# Side-chain swaps in a nanobody against a DUF4160 protein

The target was a DUF4160 domain-containing protein from Campylobacterales.

Target sequence, possibly a single domain of the protein: MNLPTVLRVDGFRFFFFSDEHLPIHIHVEKGDGYMRVELETFKVTKKYKLSTNDEKKILALIEEHQHELMGAWHEYFNC

Starting nanobody, numbered sequentially along the chain: EVQLVESGGGLVQAGGSLRLSCVASGIIIKDRIMAWYRQPPGNERDWVATIFTDTINYADSVKGRFTVSRDNAKNTLYLQMNSLEPEDTATYYCWDNANNIWGQGTLVTVSS

Folding the sequences together gives this model.
Amino acid sequence: MNLPTVLRVDGFRFFFFSDEHLPIHIHVEKGDGYMRVELETFKVTKKYKLSTNDEKKILALIEEHQHELMGAWHEYFNC
Amino acid sequence: EVQLVESGGGLVQAGGSLRLSCVASGIIIKDRIMAWYRQPPGNERDWVATIFTDTINYADSVKGRFTVSRDNAKNTLYLQMNSLEPEDTATYYCWDNANNIWGQGTLVTVSS
């Protein structure tokens, strides 16, 4: 269920799954590492093989690109 | 030890205003992801608002009425609540993302 990459920055790949529903989750991977974040609340709902430094970087990138990520979600899921 | 202590709750008439405070200890709140949640009586905890460095996101039900701010000198997060409605009645909780820590909450009751 890999979906097209929405954003690729600093070795992180940001994407959605094909069966997403509210609240909006952004999925992020780097190598074997993975993180899932609720886009509006910034709540980290899953984290695997990512350092604290990687987590901080991902959250900052989500804040910086939030409008782009929100726009991509709405465009993909046509809601 | 990280602690969040909410205060400022109380009884207020519909249409009124109230400001909640969340005093943090054990962390420096500057530039942290922090949020307000609320739990109406007999219901689940609902998201109210989240603040990060340059971003404040609000739940649709409170947009335009509630404002989040922080005072870094006092290490305190605020929730300004205006145009209060009976549906805003809830226990309000402060949350710190990094530690997944909640305060004990402060009760807001809005009467008509």
């Amino acid at each position: 269920m890999n979906l097209p990459t929405v954003l690729r920055v600093d070795g992180f790949r940001f994407f959605f799954f094909s069966d997403e529903h509210l609240p909006i989750h952004i999925h992020v991977e780097k190598g074997d590492g993975y993180m899932r974040v609720e886009l509006e609340t910034f709540k980290v709902t899953k984290k695997y093989k990512l350092s604290t430094n990687d987590e901080k970087k991902i959250l900052a990138l989500i804040e910086e690109h939030q409008h782009e990520l929100m726009g991509a979600w709405h465009e993909y899921f046509n809601c | 030890e990280v602690q969040l202590v909410e205060s400022g709750g109380g009884l207020v008439q519909a249409g009124g205003s109230l400001r909640l405070s969340c005093v943090a200890s054990g962390i420096i709140i500057k530039d942290r992801i922090m949020a307000w949640y609320r739990q109406p009586p007999g219901n689940e905890r609902d998201w109210v608002a989240t603040i990060f460095t340059d971003t404040i996101n609000y739940a649709d039900s409170v947009k335009g009425r509630f404002t989040v701010s922080r005072d870094n000198a006092k290490n305190t997060l605020y929730l300004q609540m205006n145009s209060l409605e009976p549906e805003d009645t809830a226990t309000y909780y402060c949350w710190d993302n990094a530690n997944n820590i909640w305060g004990q909450g402060t009760l807001v009751t809005v009467s008509s």

All structures and effects described here were computed, and none was measured by experiment.

## Mutant 1: T50N

T50N was predicted to be strongly unfavorable for binding the target. In the starting design, Thr50 in the binder's CDR2 loop lay against target Thr41 and hydrogen-bonded to its backbone. With asparagine, the binder could not be placed reliably. Asparagine is also polar, but it lacks threonine's methyl group and holds its polar atoms farther out, which may have spoiled a close fit.

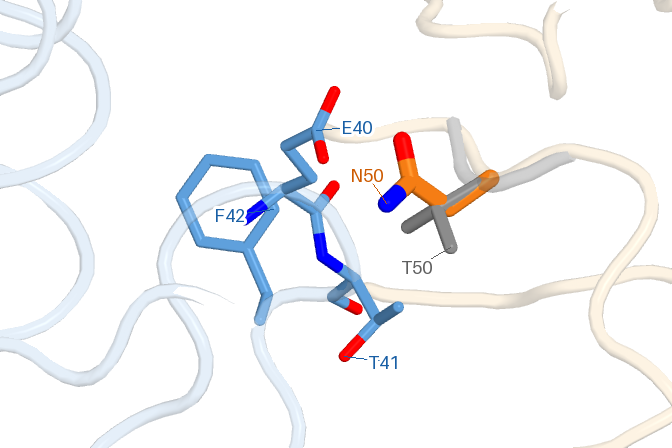
T50N laid onto the earlier pose, with the old side chain in gray, the new one in orange, and target Glu40, Thr41 and Phe42 in blue. Each close-up shows one of several predicted models, with close polar atoms joined by dashes; only those that persist from model to model count as bonds in the text.

## Mutant 2: I33T

The short version for I33T: likely much worse binding than the starting design. Ile33 in CDR1 had rested against the hydrophobic target residues Phe42 and Leu59, and the mutant gave no dependable model of the complex. Threonine keeps the branched shape but is smaller and more polar, so it probably covered this patch poorly.

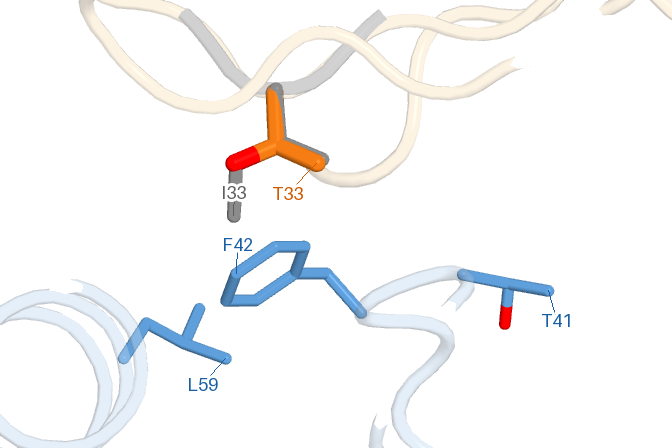
I33T superimposed on the earlier pose, beside target Thr41, Phe42 and Leu59.

## Mutant 3: I33L

Computed for I33L: weaker binding to the target. Leucine matches isoleucine in size and hydrophobicity, yet the binder's position became uncertain. The loss was milder than with threonine, suggesting that both nonpolar character and the placement of the branch mattered against target Phe42 and Leu59.

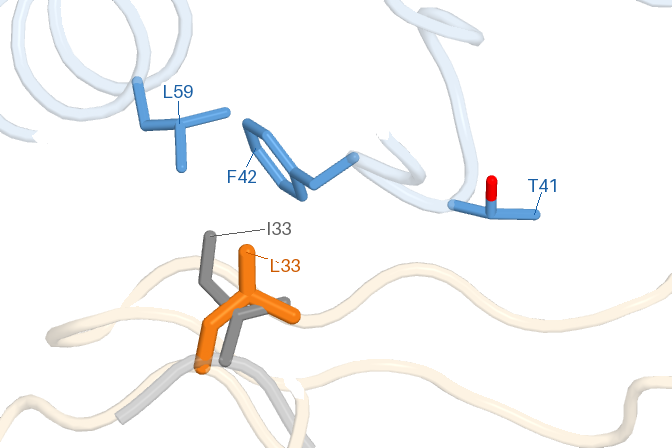
I33L with target Thr41, Phe42 and Leu59.

## Mutant 4: T50Q

Compared with the starting design, still the best so far, T50Q ranked far lower for predicted binding. No trustworthy pose showed what became of the contacts with target Thr41. Glutamine reaches even farther than asparagine, and a long amide was probably a poor substitute for a short hydroxyl next to the target's backbone.

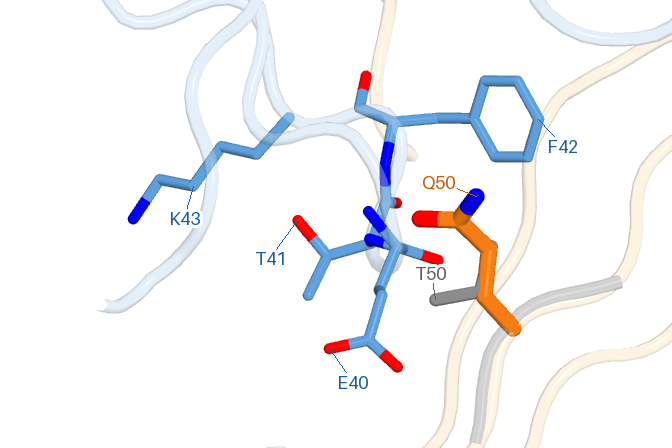
T50Q overlaid on the earlier pose, near target Glu40, Thr41, Phe42 and Lys43.

## Mutant 5: F52L

F52L was modelled as favorable for binding, and the mutant became the best design so far. Phe52 in CDR2 had touched target Phe42, Leu59, Ala60 and Glu63, whereas leucine reached only Phe42 and Glu63. Nearby, binder Thr55 gained a hydrogen bond to target Gln66 but lost its packing and backbone hydrogen bond with Glu63. Binder Asp54 also ended up close to the similarly charged Glu63.

Touching more of the target was thus no guarantee of a better prediction. The smaller hydrophobic side chain may have let the loop sit more comfortably against the target's helix.

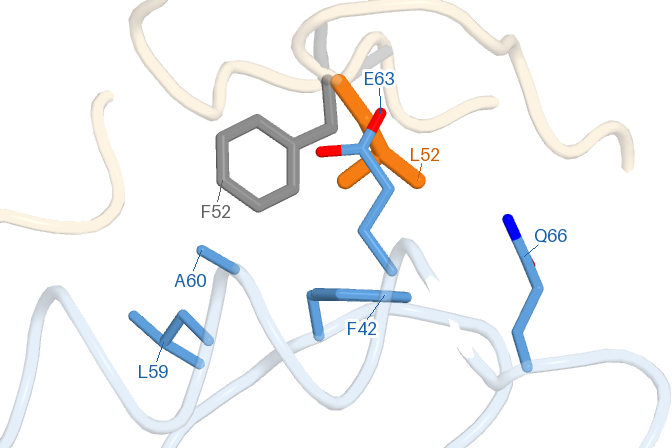
F52L among target Phe42, Leu59, Ala60, Glu63 and Gln66.

## Mutant 6: T55I

In short, adding T55I to the F52L design was expected to make binding much worse. Thr55 in CDR2 had hydrogen-bonded to target Gln66, something an isoleucine side chain cannot do. Loss of the hydroxyl was a plausible cause, although the mutant complex was too uncertain to confirm it.

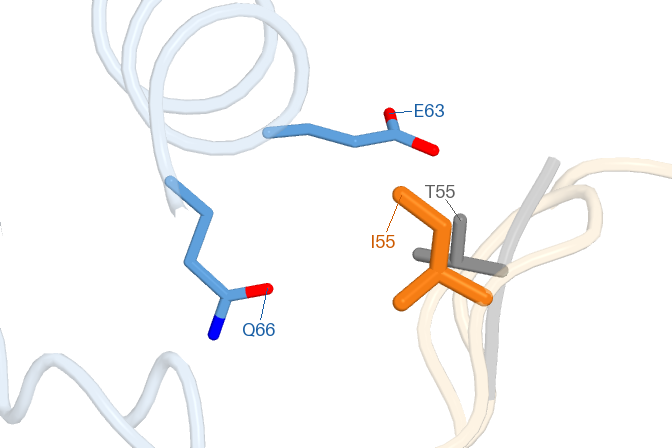
T55I next to target Glu63 and Gln66.

## Mutant 7: T50N on the F52L design

Computed for T50N in this new background: much weaker binding to the target. Binder Thr50 had retained its packing and hydrogen bond with target Thr41, and asparagine again left the binder without a clear placement. Leucine at binder position 52 had apparently done nothing to relax the preference for threonine.

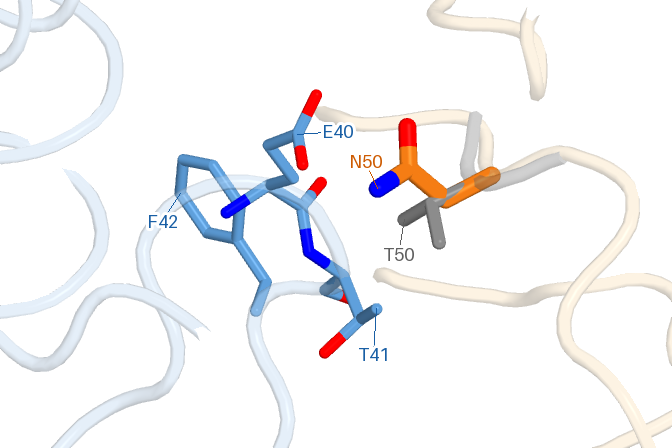
T50N laid onto the earlier design's pose, with target Glu40, Thr41 and Phe42.

## Mutant 8: D54R

Set against the best design so far, D54R ranked far higher for predicted binding, and it was carried forward with F52L. Asp54 in CDR2 had made a backbone hydrogen bond to target Glu63 while holding its own negative charge near that glutamate. Arginine kept the bond and removed the pairing of like charges. Binder Thr55 also gained backbone and side-chain hydrogen bonds to Glu63.

Relief of repulsion probably helped the loop settle around the glutamate. The model showed no salt bridge from the arginine.

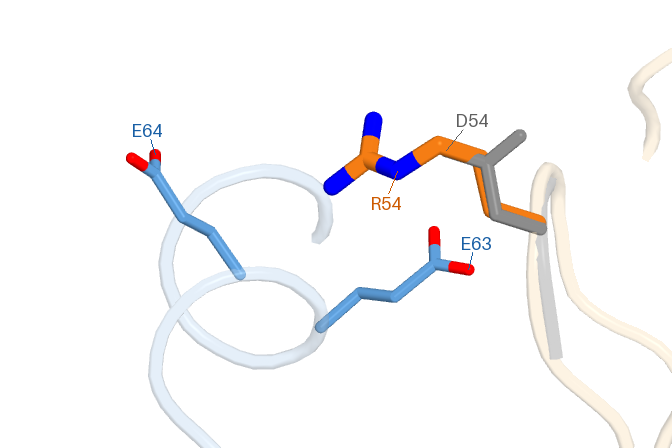
D54R beside target Glu63 and Glu64.

## Mutant 9: T53Y

T53Y had essentially no predicted effect on binding, so F52L+D54R remained the best design so far. Thr53 in CDR2 had hydrogen-bonded to target Glu63 through both backbone and side chain. Tyrosine kept only the backbone bond but leaned against target Leu59 and Ala60. The new packing may have roughly repaid the lost polar contact.

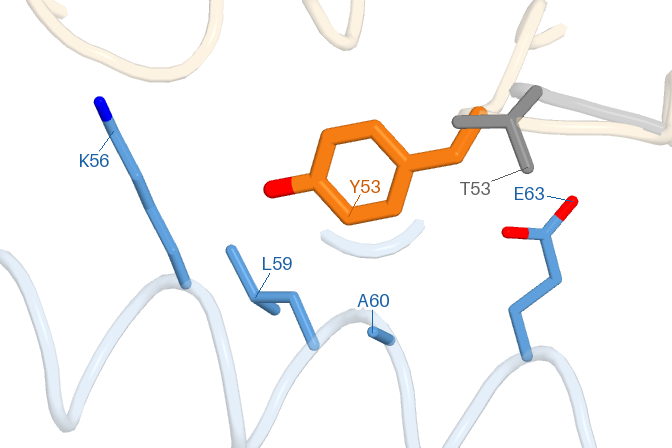
T53Y with target Lys56, Leu59, Ala60 and Glu63.

## Mutant 10: L52K

The short version for L52K: likely much worse binding. Like leucine, lysine lay against target Phe42 and Glu63. It also formed a hydrogen bond to target Gln66, while binder Thr55 lost its own bond to that residue. The exchange probably gained little, and partly burying a charge beside a phenylalanine may have been costly.

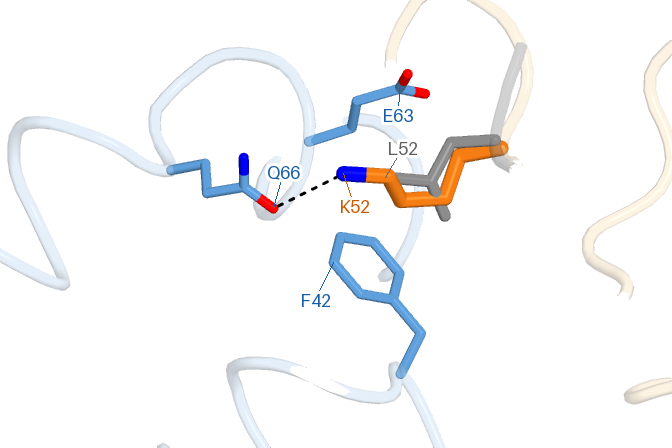
L52K near target Phe42, Glu63 and Gln66.

## Mutant 11: L52P

For L52P, the computation gave weaker binding to the target. Proline still contacted target Phe42 and Glu63, and new packing appeared from binder Thr50 to Phe42 and from binder Thr55 to Glu63. However, Thr55 lost its hydrogen bond to target Gln66. Proline is nonpolar but restricts the backbone, so it may have shifted the loop into a less suitable shape.

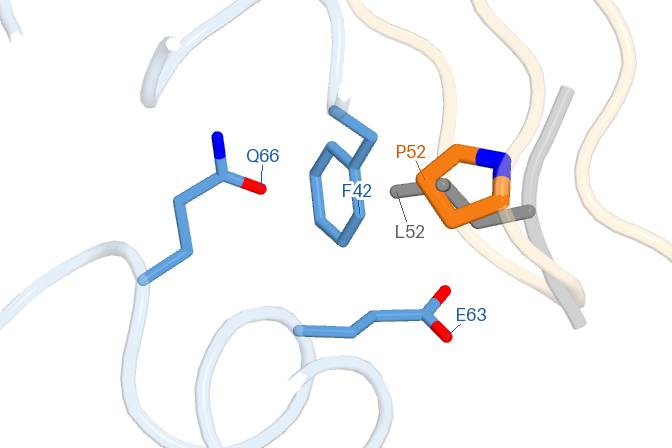
L52P alongside target Phe42, Glu63 and Gln66.

## Mutant 12: T50G

Relative to the best design so far, T50G ranked far lower for modelled binding. Glycine removed the side chain that had met target Thr41, and no reliable complex emerged. Since both larger amides had also fared badly, crowding alone was an unlikely explanation for this position. It seemed to need threonine's compact combination of hydroxyl and methyl.

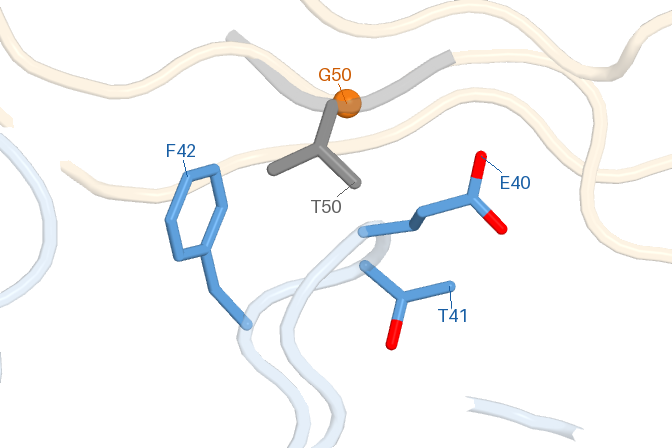
T50G with target Glu40, Thr41 and Phe42.

## Mutant 13: L52N

L52N was predicted to be highly unfavorable for binding the target. Binder Leu52 had nestled against target Phe42 and Glu63, but the mutant's pose was too doubtful for contacts to be read. Asparagine resembles leucine in outline while being polar, which suggested that the hydrophobic surface was important.

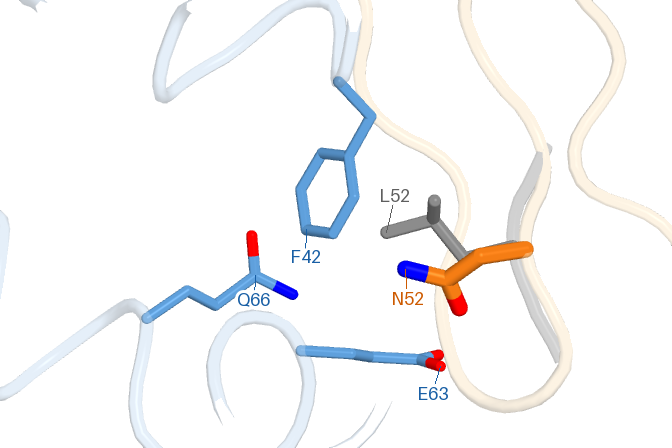
L52N superimposed on the earlier pose, by target Phe42, Glu63 and Gln66.

## Mutant 14: N97I

In brief, N97I was expected to bind much worse. Asn97 in CDR3 had hydrogen-bonded to the backbone of target Phe42, and isoleucine merely rested against that residue. Over in CDR2, Thr53 gained packing with target Glu63, but Thr55 lost its hydrogen bonds to target Glu63 and Gln66. The polar contact from CDR3 may therefore have helped to align the wider interface.

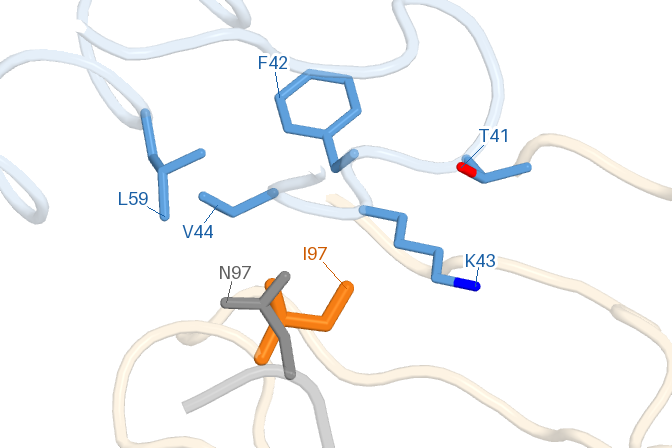
N97I among target Thr41, Phe42, Lys43, Val44 and Leu59.

## Mutant 15: N97Q

Computed for N97Q: tighter binding to the target. The swap joined F52L+D54R in the best design so far. Glutamine kept the hydrogen bond to the backbone of target Phe42, so the contacts alone did not explain the gain. Its extra methylene may have allowed the amide to reach its partner with less strain.

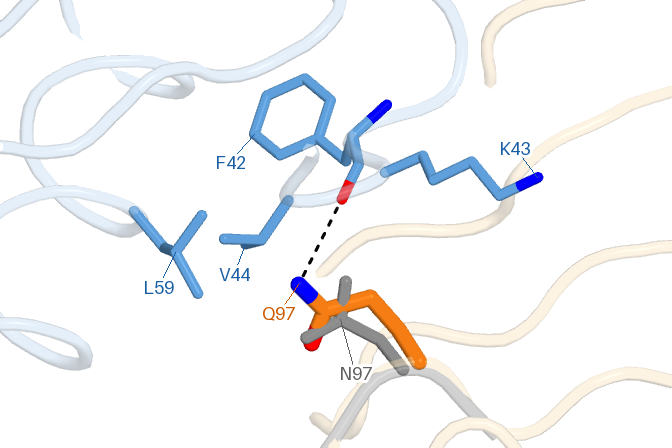
N97Q beside target Phe42, Lys43, Val44 and Leu59.

## Mutant 16: L52G

Benchmarked against F52L+D54R+N97Q, L52G ranked far lower for predicted binding. Glycine lost contact with target Phe42 and only grazed Glu63, while binder Thr55 gave up its hydrogen bond to target Gln66. Binder Arg54 and Thr55 gained packing with Glu63, as did binder Asn57 with target Glu40. These additions apparently could not replace leucine's hydrophobic bulk, and glycine may also have loosened the loop.

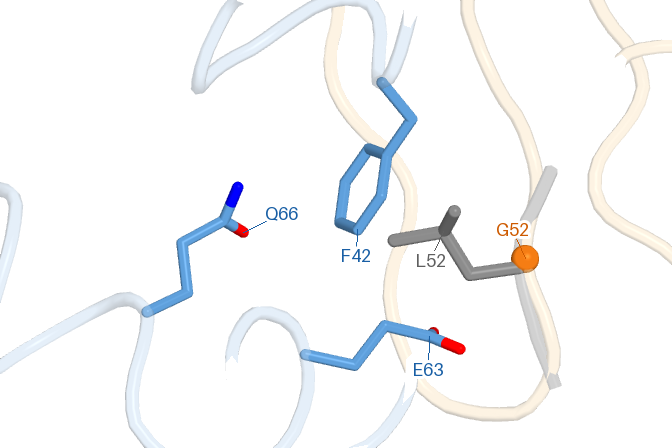
L52G with target Phe42, Glu63 and Gln66.

## Mutant 17: R54F

R54F had no appreciable effect on modelled binding and was not kept. Phenylalanine preserved the backbone hydrogen bond to target Glu63 and added packing against it, while binder Thr53 lost its side-chain bond to the same glutamate. A neutral residue doing about as well as arginine suggested that D54R had helped mainly by removing a negative charge.

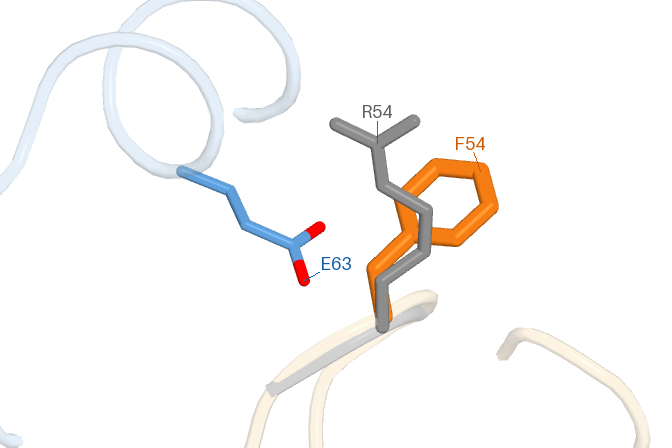
R54F next to target Glu63.

## The final design: F52L+D54R+N97Q

The best design overall carried F52L+D54R+N97Q. It ranked far above the starting nanobody for predicted binding, and its interface was modelled with confidence.

Final sequence: EVQLVESGGGLVQAGGSLRLSCVASGIIIKDRIMAWYRQPPGNERDWVATILTRTINYADSVKGRFTVSRDNAKNTLYLQMNSLEPEDTATYYCWDQANNIWGQGTLVTVSS

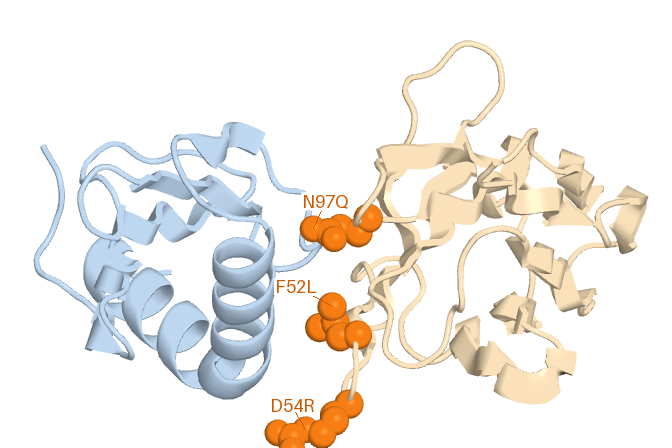
The whole final complex, with the target in pale blue, the binder in pale orange, and the side chains changed by F52L+D54R+N97Q as orange spheres.

## What the predictions favored against this target

The modelled site joined a target loop, Glu40 to Val44, with a helical surface bearing Leu59, Glu63 and Gln66. Around target Phe42, the predictions favored medium-sized hydrophobic side chains of a particular shape. Binder position 33 preferred isoleucine to leucine or threonine. Position 52 preferred leucine to phenylalanine or proline, and was especially intolerant of lysine, asparagine and glycine.

The target loop's backbone called for polar partners of suitable reach. These were threonine at binder position 50, where amides and glycine were costly, and an amide at position 97, with glutamine ahead of asparagine and isoleucine far behind.

Near target Glu63 and Gln66, the predictions favored keeping the hydroxyl of binder Thr55 and avoiding a negative charge at position 54. There was some freedom here, since arginine and phenylalanine served about equally at 54, as did threonine and tyrosine at 53.

Binder Trp47 lay against target Glu40 and Thr41, binder Trp95 lay against target Lys43, and binder Asn57 hydrogen-bonded to target Glu40 and Gln66. These residues completed the predicted interface but were never swapped, so their preferences remained untested.